The target is an HTH tetR-type domain-containing protein from Actinomycetes.

Target sequence: MTADPQAPLRADAQRNRDLIIAAARAIFTEHGPEVPMEDIARAAKVGIGTLYRRFPDRDALIRAVAVDSFARLLAEVRAAAVEEPTAWDALVRIMHHSTDLQLTAQLAMLSAKALQILKEDEAVCEQREELLVELERLMVRAQAAGQLRPDVGAGDIAVLIAMALRRPPAKTPEIGRLSTDRCIAIMIDGLRAHPGTPLPGRPLVRDDLRR

Starting minibinder sequence: GLTAKISKHSFEYLGYYAFLILQDVFGDDFGKDDFFIGYGKKTGKVTVNLSTDDDPDNQKKLKKAKKQIRNLMKELE

The predicted pose of the binder on its target:
């Protein structure tokens, strides 16, 4: 019955963390990772001291943005698995939402440190592993239902998403959206159970992506 | 570092293709280079900072990558 005396402080801390991560995502998208921490604090409407207490440096903030991106996609995988009529429909939904990782992929192309964080940071890797486990479970269901081609593993889908995230930038936002939609549609079509052309080699499995 | 006055749209183009140049030139040694590509808010300029270890082969690769990226930046300017 009695309210936790630390509940308001935890709520404020979580709100400030969420605001800072959202501001960082917006600023990194617009200007890349080379922006003063003060600009991020101002956009988040928090004091600079509050920002540094949560994120001691830019690397910590990049790490948090990456973790958040994988956590958002993991939540989407779990929601799709419950909400969609079939495992196949869930996979299609997830392929369309995989662009939640777009910013982290772009940061990796602009900074060796961001690339290192995405490849090697323990917290980021743990979130990515958890995502891949849930994706694999969904894939097995879709294969058992005869909808997903049997000769692909979780590694194949992860590589396809990574490739789509690193596609050449488009000339206009409209062409960007069109190319993304068409690329995803082609990938989905190629993943159906009855493709015309056999795949070379063996399926890539989750362990092939482990660090 | 290498600098040029490049539009925001061209900054994204530069980031993508500079990354590909680095992967191509360093090959198996990709990861031994250090790079940072940023858009200077105050200057309106893109800055490309590249370095690597003291290995002579990696220094040759760094020189090659800088030349290709410099040429790309001139095309975008």
């Amino acid at each position: 019955m009695t309210a936790d005396p630390q509940a308001p402080l935890r709520a404020d801390a979580q709100r400030n963390r969420d605001l800072i991560i959202a501001a960082a995502r917006a600023i990194f998208t617009e200007h890349g990772p080379e922006v003063p921490m003060e600009d991020i604090a101002r956009a988040a409407k928090v004091g600079i001291g509050t920002l540094y207490r949560r994120f001691p440096d830019r690397d910590a903030l990049i790490r948090a943005v990456a973790v958040d991106s994988f956590a958002r996609l993991l939540a989407e995988v779990r929601a799709a698995a419950v909400e969609e009529p079939t495992a196949w429909d869930a996979l299609v939904r997830i392929m369309h939402h995989s662009t939640d990782l777009q910013l982290t992929a772009q940061l990796a192309m602009l900074s060796a440190k961001a690339l290192q964080i995405l490849k090697e940071d323990e917290a980021v890797c743990e979130q990515r592993e958890e995502l891949l486990v849930e994706l694999e479970r969904l894939m097995v269901r879709a294969q058992a239902a005869g909808q997903l081609r049997p000769d692909v593993g979780a590694g194949d889908i992860a590589v396809l998403i990574a490739m789509a995230l690193r596609r050449p930038p488009a000339k206009t936002p409209e062409i960007g959206r069109l190319s993304t939609d068409r690329c995803i549609a082609i990938m989905i079509d190629g993943l159906r159970a009855h493709p015309g052309t056999p795949l070379p080699g063996r399926p890539l499995v989750r362990d092939d992506l482990r660090r | 570092g290498l600098t040029a006055k490049i539009s925001k749209h061209s900054f994204e183009y530069l980031g993508y293709y500079a990354f590909l140049i680095l992967q191509d030139v360093f090959g198996d040694d990709f990861g031994k280079d250090d790079f940072f590509i940023g858009y200077g808010k105050k200057t309106g300029k893109v800055t490309v900072n590249l370095s690597t270890d003291d290995d002579p082969d990696n220094q040759k690769k760094l020189k090659k990558a800088k030349k290709q990226i410099r040429n790309l930046m001139k095309e975008l300017e």

However plausible they seem, the structures and binding effects described here are computed, not measured.

## Mutant 1

Q: In the starting binder, our first parent, strand residue D34 grazes target A112, and F36 rests against target P33, E34 and S111. What do D34->Q and F36->R do?

A: Predicted affinity falls sharply, and no reliable complex emerges. Removing an acid and adding a base may upset this strand's fit, but neither mutation is tested alone.

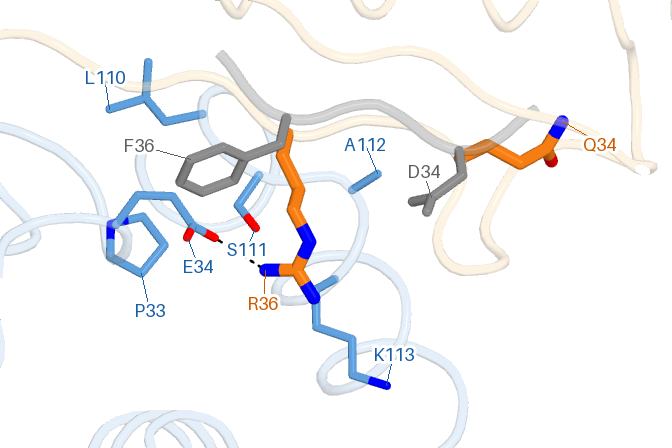
F36->R and D34->Q near target P33, E34 and A112, with old side chains gray, new ones orange and target residues blue. These views use one predicted model apiece and draw its polar contacts as dashes; only those that persist from model to model count as bonds in the text.

## Mutant 2

Q: On the binder's first helix, K8 hydrogen-bonds to the backbone of target E30. Strand residue I37 lies against target L110, their backbones hydrogen-bonded. How do K8->H and I37->F fare?

A: The mutant is a poorer predicted binder, with no dependable placement. Histidine may lack the reach, or phenylalanine may crowd the paired backbones.

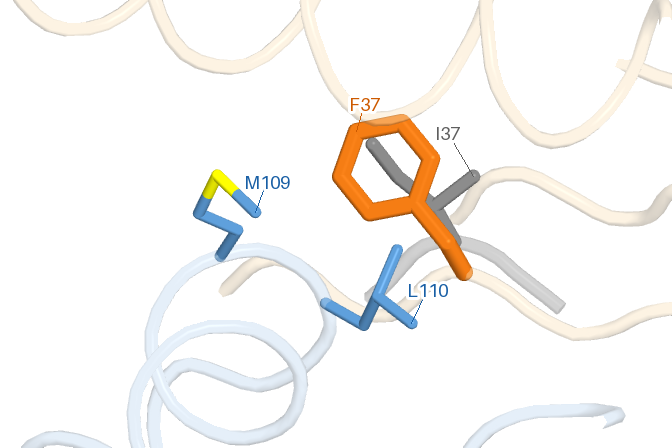
I37->F beside target M109 and L110.

## Mutant 3

Q: Binder strand residue F35 nestles among target L110, S111, A112 and L115, sharing a backbone hydrogen bond with A112. What follows from F35->Y?

A: Predicted affinity rises, and this mutant becomes the parent. Y35 keeps those contacts except L115 and hydrogen-bonds to the backbone of target A108, so its hydroxyl probably anchors the ring. Binder K41 also gains a backbone hydrogen bond to target H31.

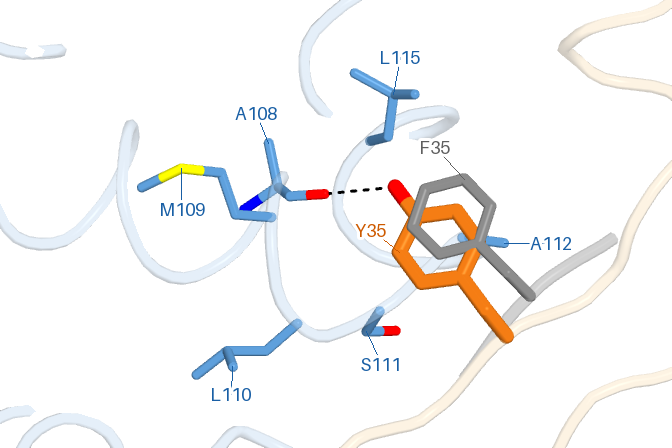
F35->Y among target A108, L110, S111 and A112.

## Mutant 4

Q: On the binder's first helix, Y17 brushes target P168 and P169, while F19 leans on target M109. What about Y17->V with F19->K?

A: A much weaker binder is expected, and its position is uncertain. Lysine may put a charge against nonpolar surface, and valine may destabilize the helix.

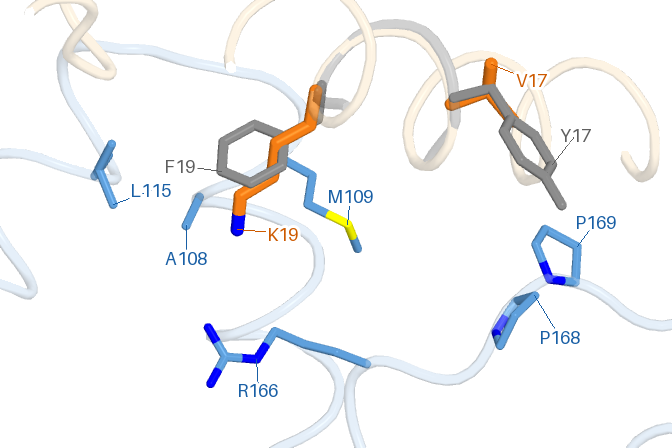
Y17->V and F19->K, overlaid on the parent's pose, near target M109, P168 and P169.

## Mutant 5

Q: Binder K8 touches target E30, and binder Y35 bonds to target A108 and A112. What happens with K8->R and Y35->V?

A: Predicted affinity drops steeply, leaving no trustworthy structure. Arginine preserves the charge, so the missing tyrosine is the likelier cause, though the pair cannot prove it.

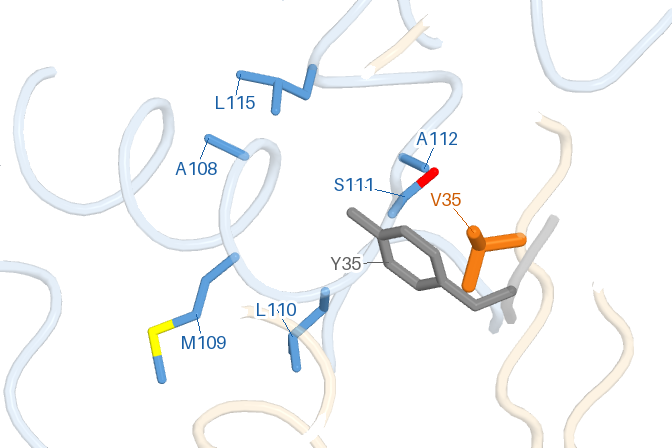
Y35->V near target A108, L110 and A112.

## Mutant 6

Q: Binder helix residue H9 lies against target K171 and hydrogen-bonds to the backbone there and at A170. What does H9->I do?

A: Predicted affinity holds about steady, and the parent stays. I9 only skims K171. Binder Y16 gains a hydrogen bond to the backbone of target R166, while binder K41 loses its bond to target H31. These changes may offset, or histidine's bonds may be worth little.

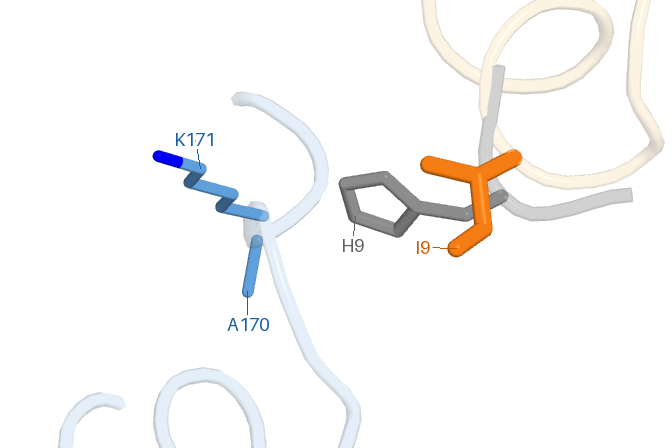
H9->I beside target A170 and K171.

## Mutant 7

Q: In the parent's strand, F36 now rests only on target E34, and G38 grazes target H31. How do F36->S and G38->T fare?

A: This is a better predicted binder, and both mutations carry forward. S36 still meets E34, and T38 lightly touches target H31, E34 and V35. Binder Y16 gains contact with target M109, though binder K41 loses its bond to H31. The ring seems dispensable, and threonine generally suits a strand better than glycine, but the credit cannot be divided.

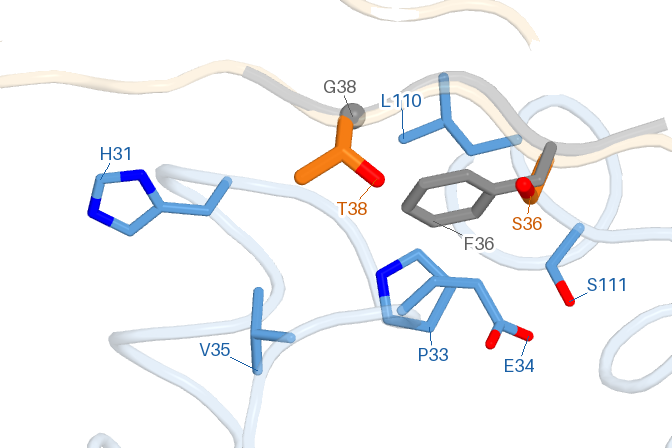
F36->S and G38->T near target H31, E34 and V35.

## Mutant 8

Q: Binder H9 still touches and hydrogen-bonds to target K171, and strand residue G40 brushes target H31. What comes of H9->E with G40->N?

A: Predicted affinity rises, making this the new parent. E9 has no lasting target contact, and N40 merely brushes H31, so the contacts do not explain the gain.

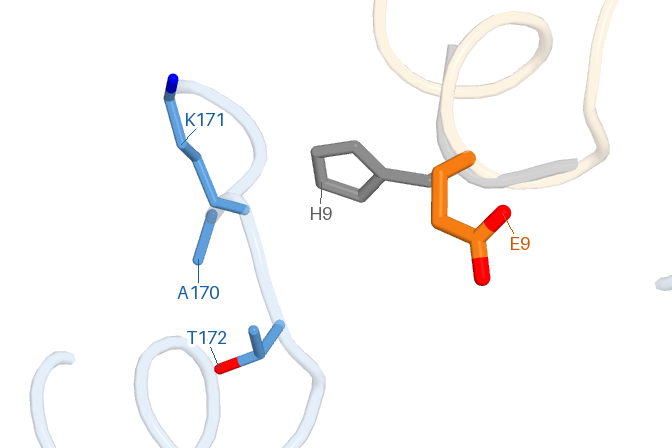
H9->E near target A170, K171 and T172.

## Mutant 9

Q: On the binder helix, K8 meets target E30, and Y16 spreads across target M109, R167, P168 and P169. What do K8->S and Y16->V do?

A: The mutant is expected to be a far weaker binder. S8 makes no consistent contact, and V16 reaches only M109 and P169. Valine is probably too small to cover this target loop, although losing lysine may also matter.

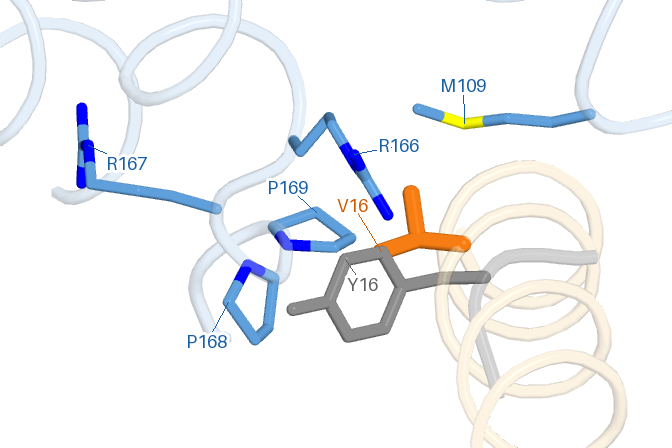
Y16->V beside target M109, R167, P168 and P169.

## Mutant 10

Q: Binder K8 rests on target E30, and binder Y35 lies along target L110, S111 and A112. What if K8->N accompanies Y35->G?

A: Predicted affinity plunges, and no convincing arrangement is found. Glycine presumably leaves the tyrosine's site empty and loosens the strand; the share due to N8 is unknown.

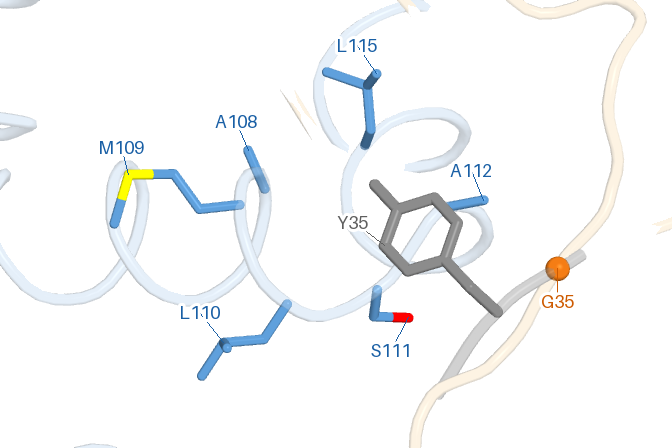
Y35->G near target L110, S111 and A112.

## Mutant 11

Q: Binder Y35 covers target L110 through A112 and bonds to the backbone of target A108. How does Y35->M fare alone?

A: It is a much poorer predicted binder, without a reliable docking position. A flexible, nonpolar chain apparently cannot replace the flat ring and its hydroxyl.

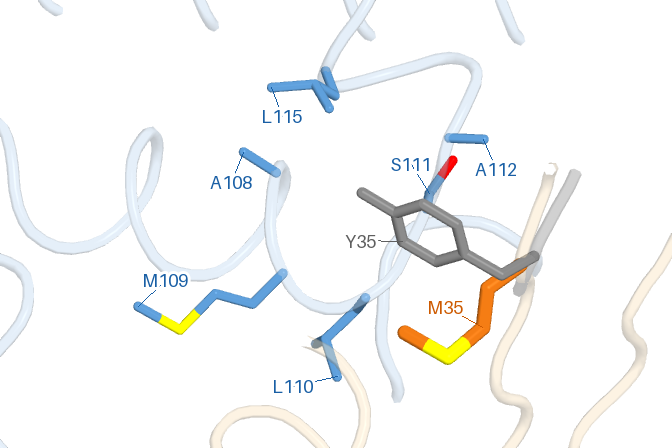
Y35->M, overlaid on the parent's pose, near target A108, L110 and A112.

## Mutant 12

Q: K41, in a binder loop, leans on target H31. What does K41->P do?

A: Predicted affinity is essentially unchanged, so the parent is kept. P41 still leans on H31, though binder Y39 loses a backbone hydrogen bond to it. Lysine's charge seems unnecessary here.

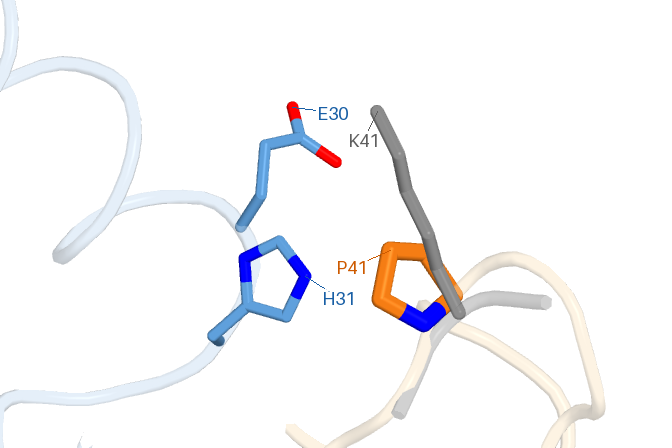
K41->P beside target E30 and H31.

## Mutant 13

Q: In the binder helix, E12 skims target P169, and G15 skims target M109 and L110. What follows from E12->Q and G15->A?

A: The mutant is expected to bind about as well as the parent, which stays. Q12 still skims P169, A15 settles against L110, and binder K8 gains a salt bridge with target E30. Added contacts need not raise predicted affinity.

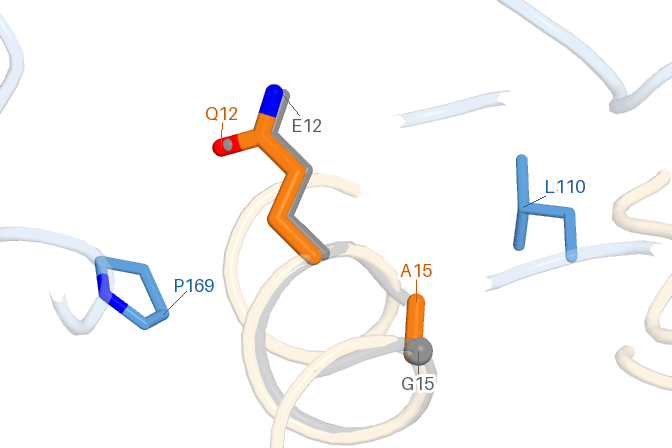
G15->A and E12->Q near target L110 and P169.

## Mutant 14

Q: Binder Y35 sits against target L110, S111 and A112, its hydroxyl reaching target A108. What about Y35->L?

A: Predicted affinity falls heavily, and the complex is poorly defined. Leucine is hydrophobic but neither flat nor tipped with a hydroxyl, suggesting that greasy bulk is not enough.

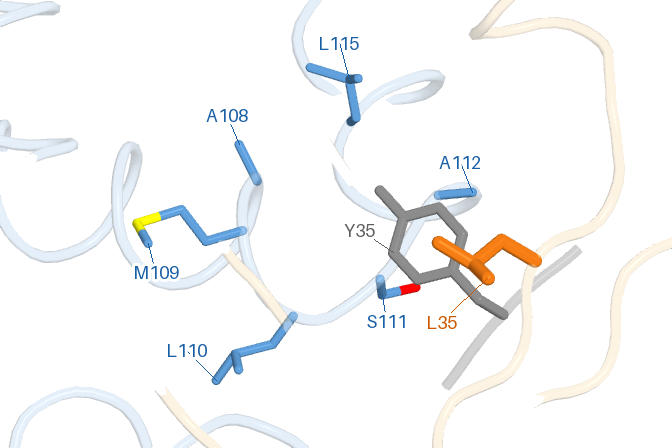
Y35->L among target A108, L110 and A112.

## Mutant 15

Q: Binder G15 lightly touches target M109 and L110, as binder N40 does target H31. How do G15->Y and N40->L fare?

A: A far weaker binder is expected, with no clear placement. Position 15 accepts alanine but may lack room for tyrosine, though L40 could contribute too.

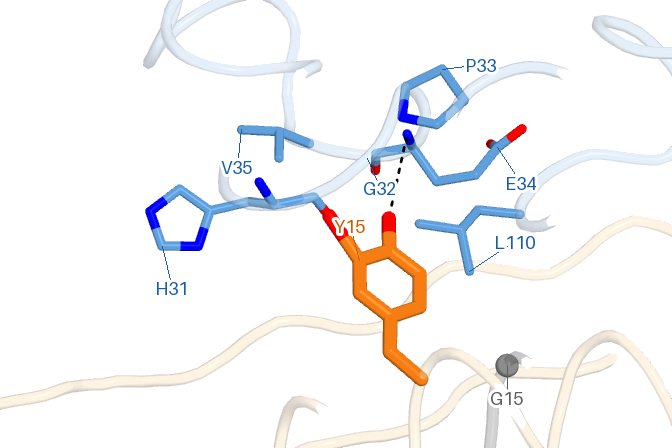
G15->Y near target H31, P33, E34 and L110.

## Mutant 16

Q: Binder Y16 covers target M109 and R167 through P169, while strand residue Y39 hydrogen-bonds through its backbone to target H31. What do Y16->F and Y39->F do?

A: Predicted affinity falls. Both phenylalanines keep the old contacts, which leaves the loss unexplained. At least one hydroxyl seems useful, but this pair cannot say which.

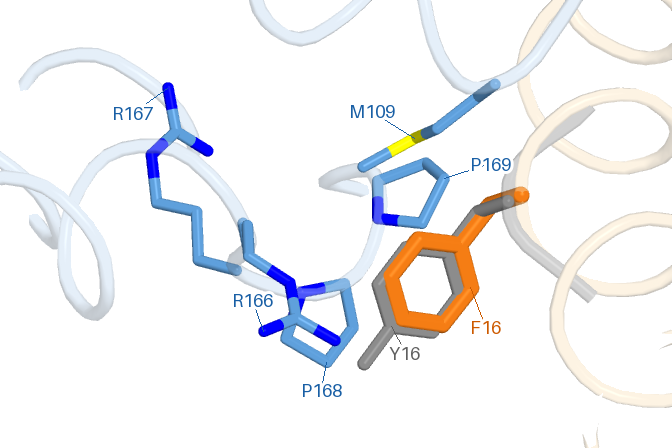
Y16->F beside target M109, R167, P168 and P169.

## Mutant 17

Q: Binder helix residue Q23 grazes target R166, and binder Y35 bonds to target A108 and A112. What comes of Q23->E with Y35->F?

A: The result is a much poorer predicted binder, even though E23 forms a salt bridge with R166 and binder F19 gains contact with target L115. F35 keeps the tyrosine's other contacts but loses the A108 bond. Mutant 3 points to that loss as a likely cause, without clearing E23.

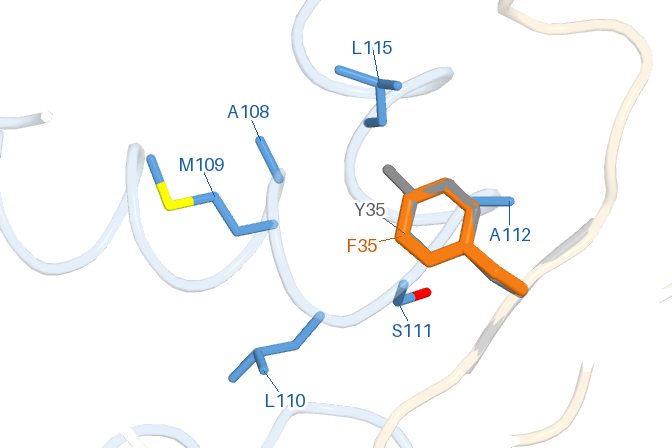
Y35->F among target A108, L110, S111 and A112.

## Mutant 18

Q: Binder helix residue F19 rests on target M109. What happens with F19->W?

A: Predicted affinity declines. W19 keeps M109 and also reaches target R166, so lost contact is not the explanation. The larger ring may fit less comfortably.

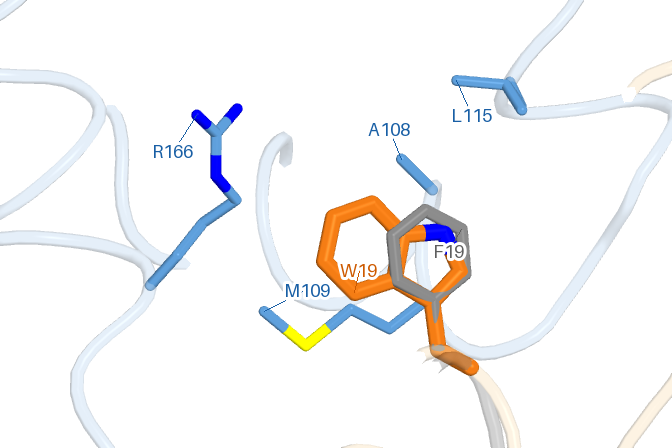
F19->W near target M109, L115 and R166.

## The best design and what the target favors

Mutant 8 is the best overall and a far better predicted binder than the start. It carries H9->E, F35->Y, F36->S, G38->T and G40->N.

Final sequence: GLTAKISKESFEYLGYYAFLILQDVFGDDFGKDDYSITYNKKTGKVTVNLSTDDDPDNQKKLKKAKKQIRNLMKELE

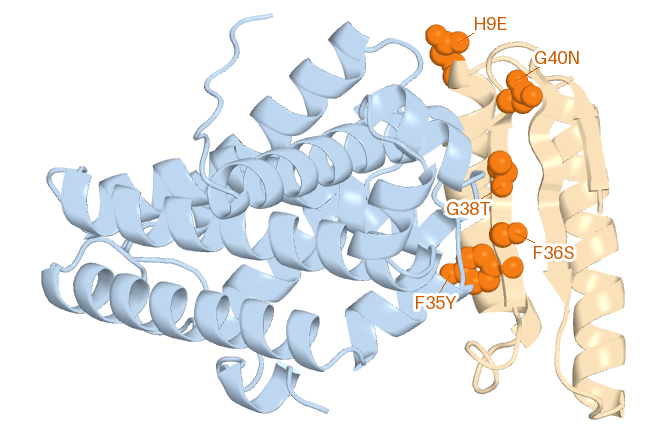
The whole final complex, with the target pale blue, the binder pale orange and side chains that differ from the start as orange spheres.

The predictions favor a binder strand that hydrogen-bonds to the target's backbone. Binder Y35, I37 and Y39 pair with target A112, L110 and H31, respectively, and in the final model binder T38 bonds to the backbone of target E34. The clearest preference is tyrosine at binder position 35, offering both a ring and a hydroxyl that reaches target A108. Serine at 36 and threonine at 38 are favored as a pair, as are glutamate at 9 and asparagine at 40.

On the binder helix, aromatic side chains carry the interface: Y16 spans target M109 and R167 through P169, F19 meets M109, F11 meets H31 and L110, and Y13 meets P169. Binder loop residue F30 covers target L115. Binder K8 touches target E30, but is never varied alone.

Binder positions 9 and 41 tolerate change. The predictions argue against non-aromatic residues at 35 and tryptophan at 19. Less certainly, since these come from paired mutations, they also disfavor a large side chain at 15, a small one at 16, phenylalanine at 37, and positive charge at 19 or 36.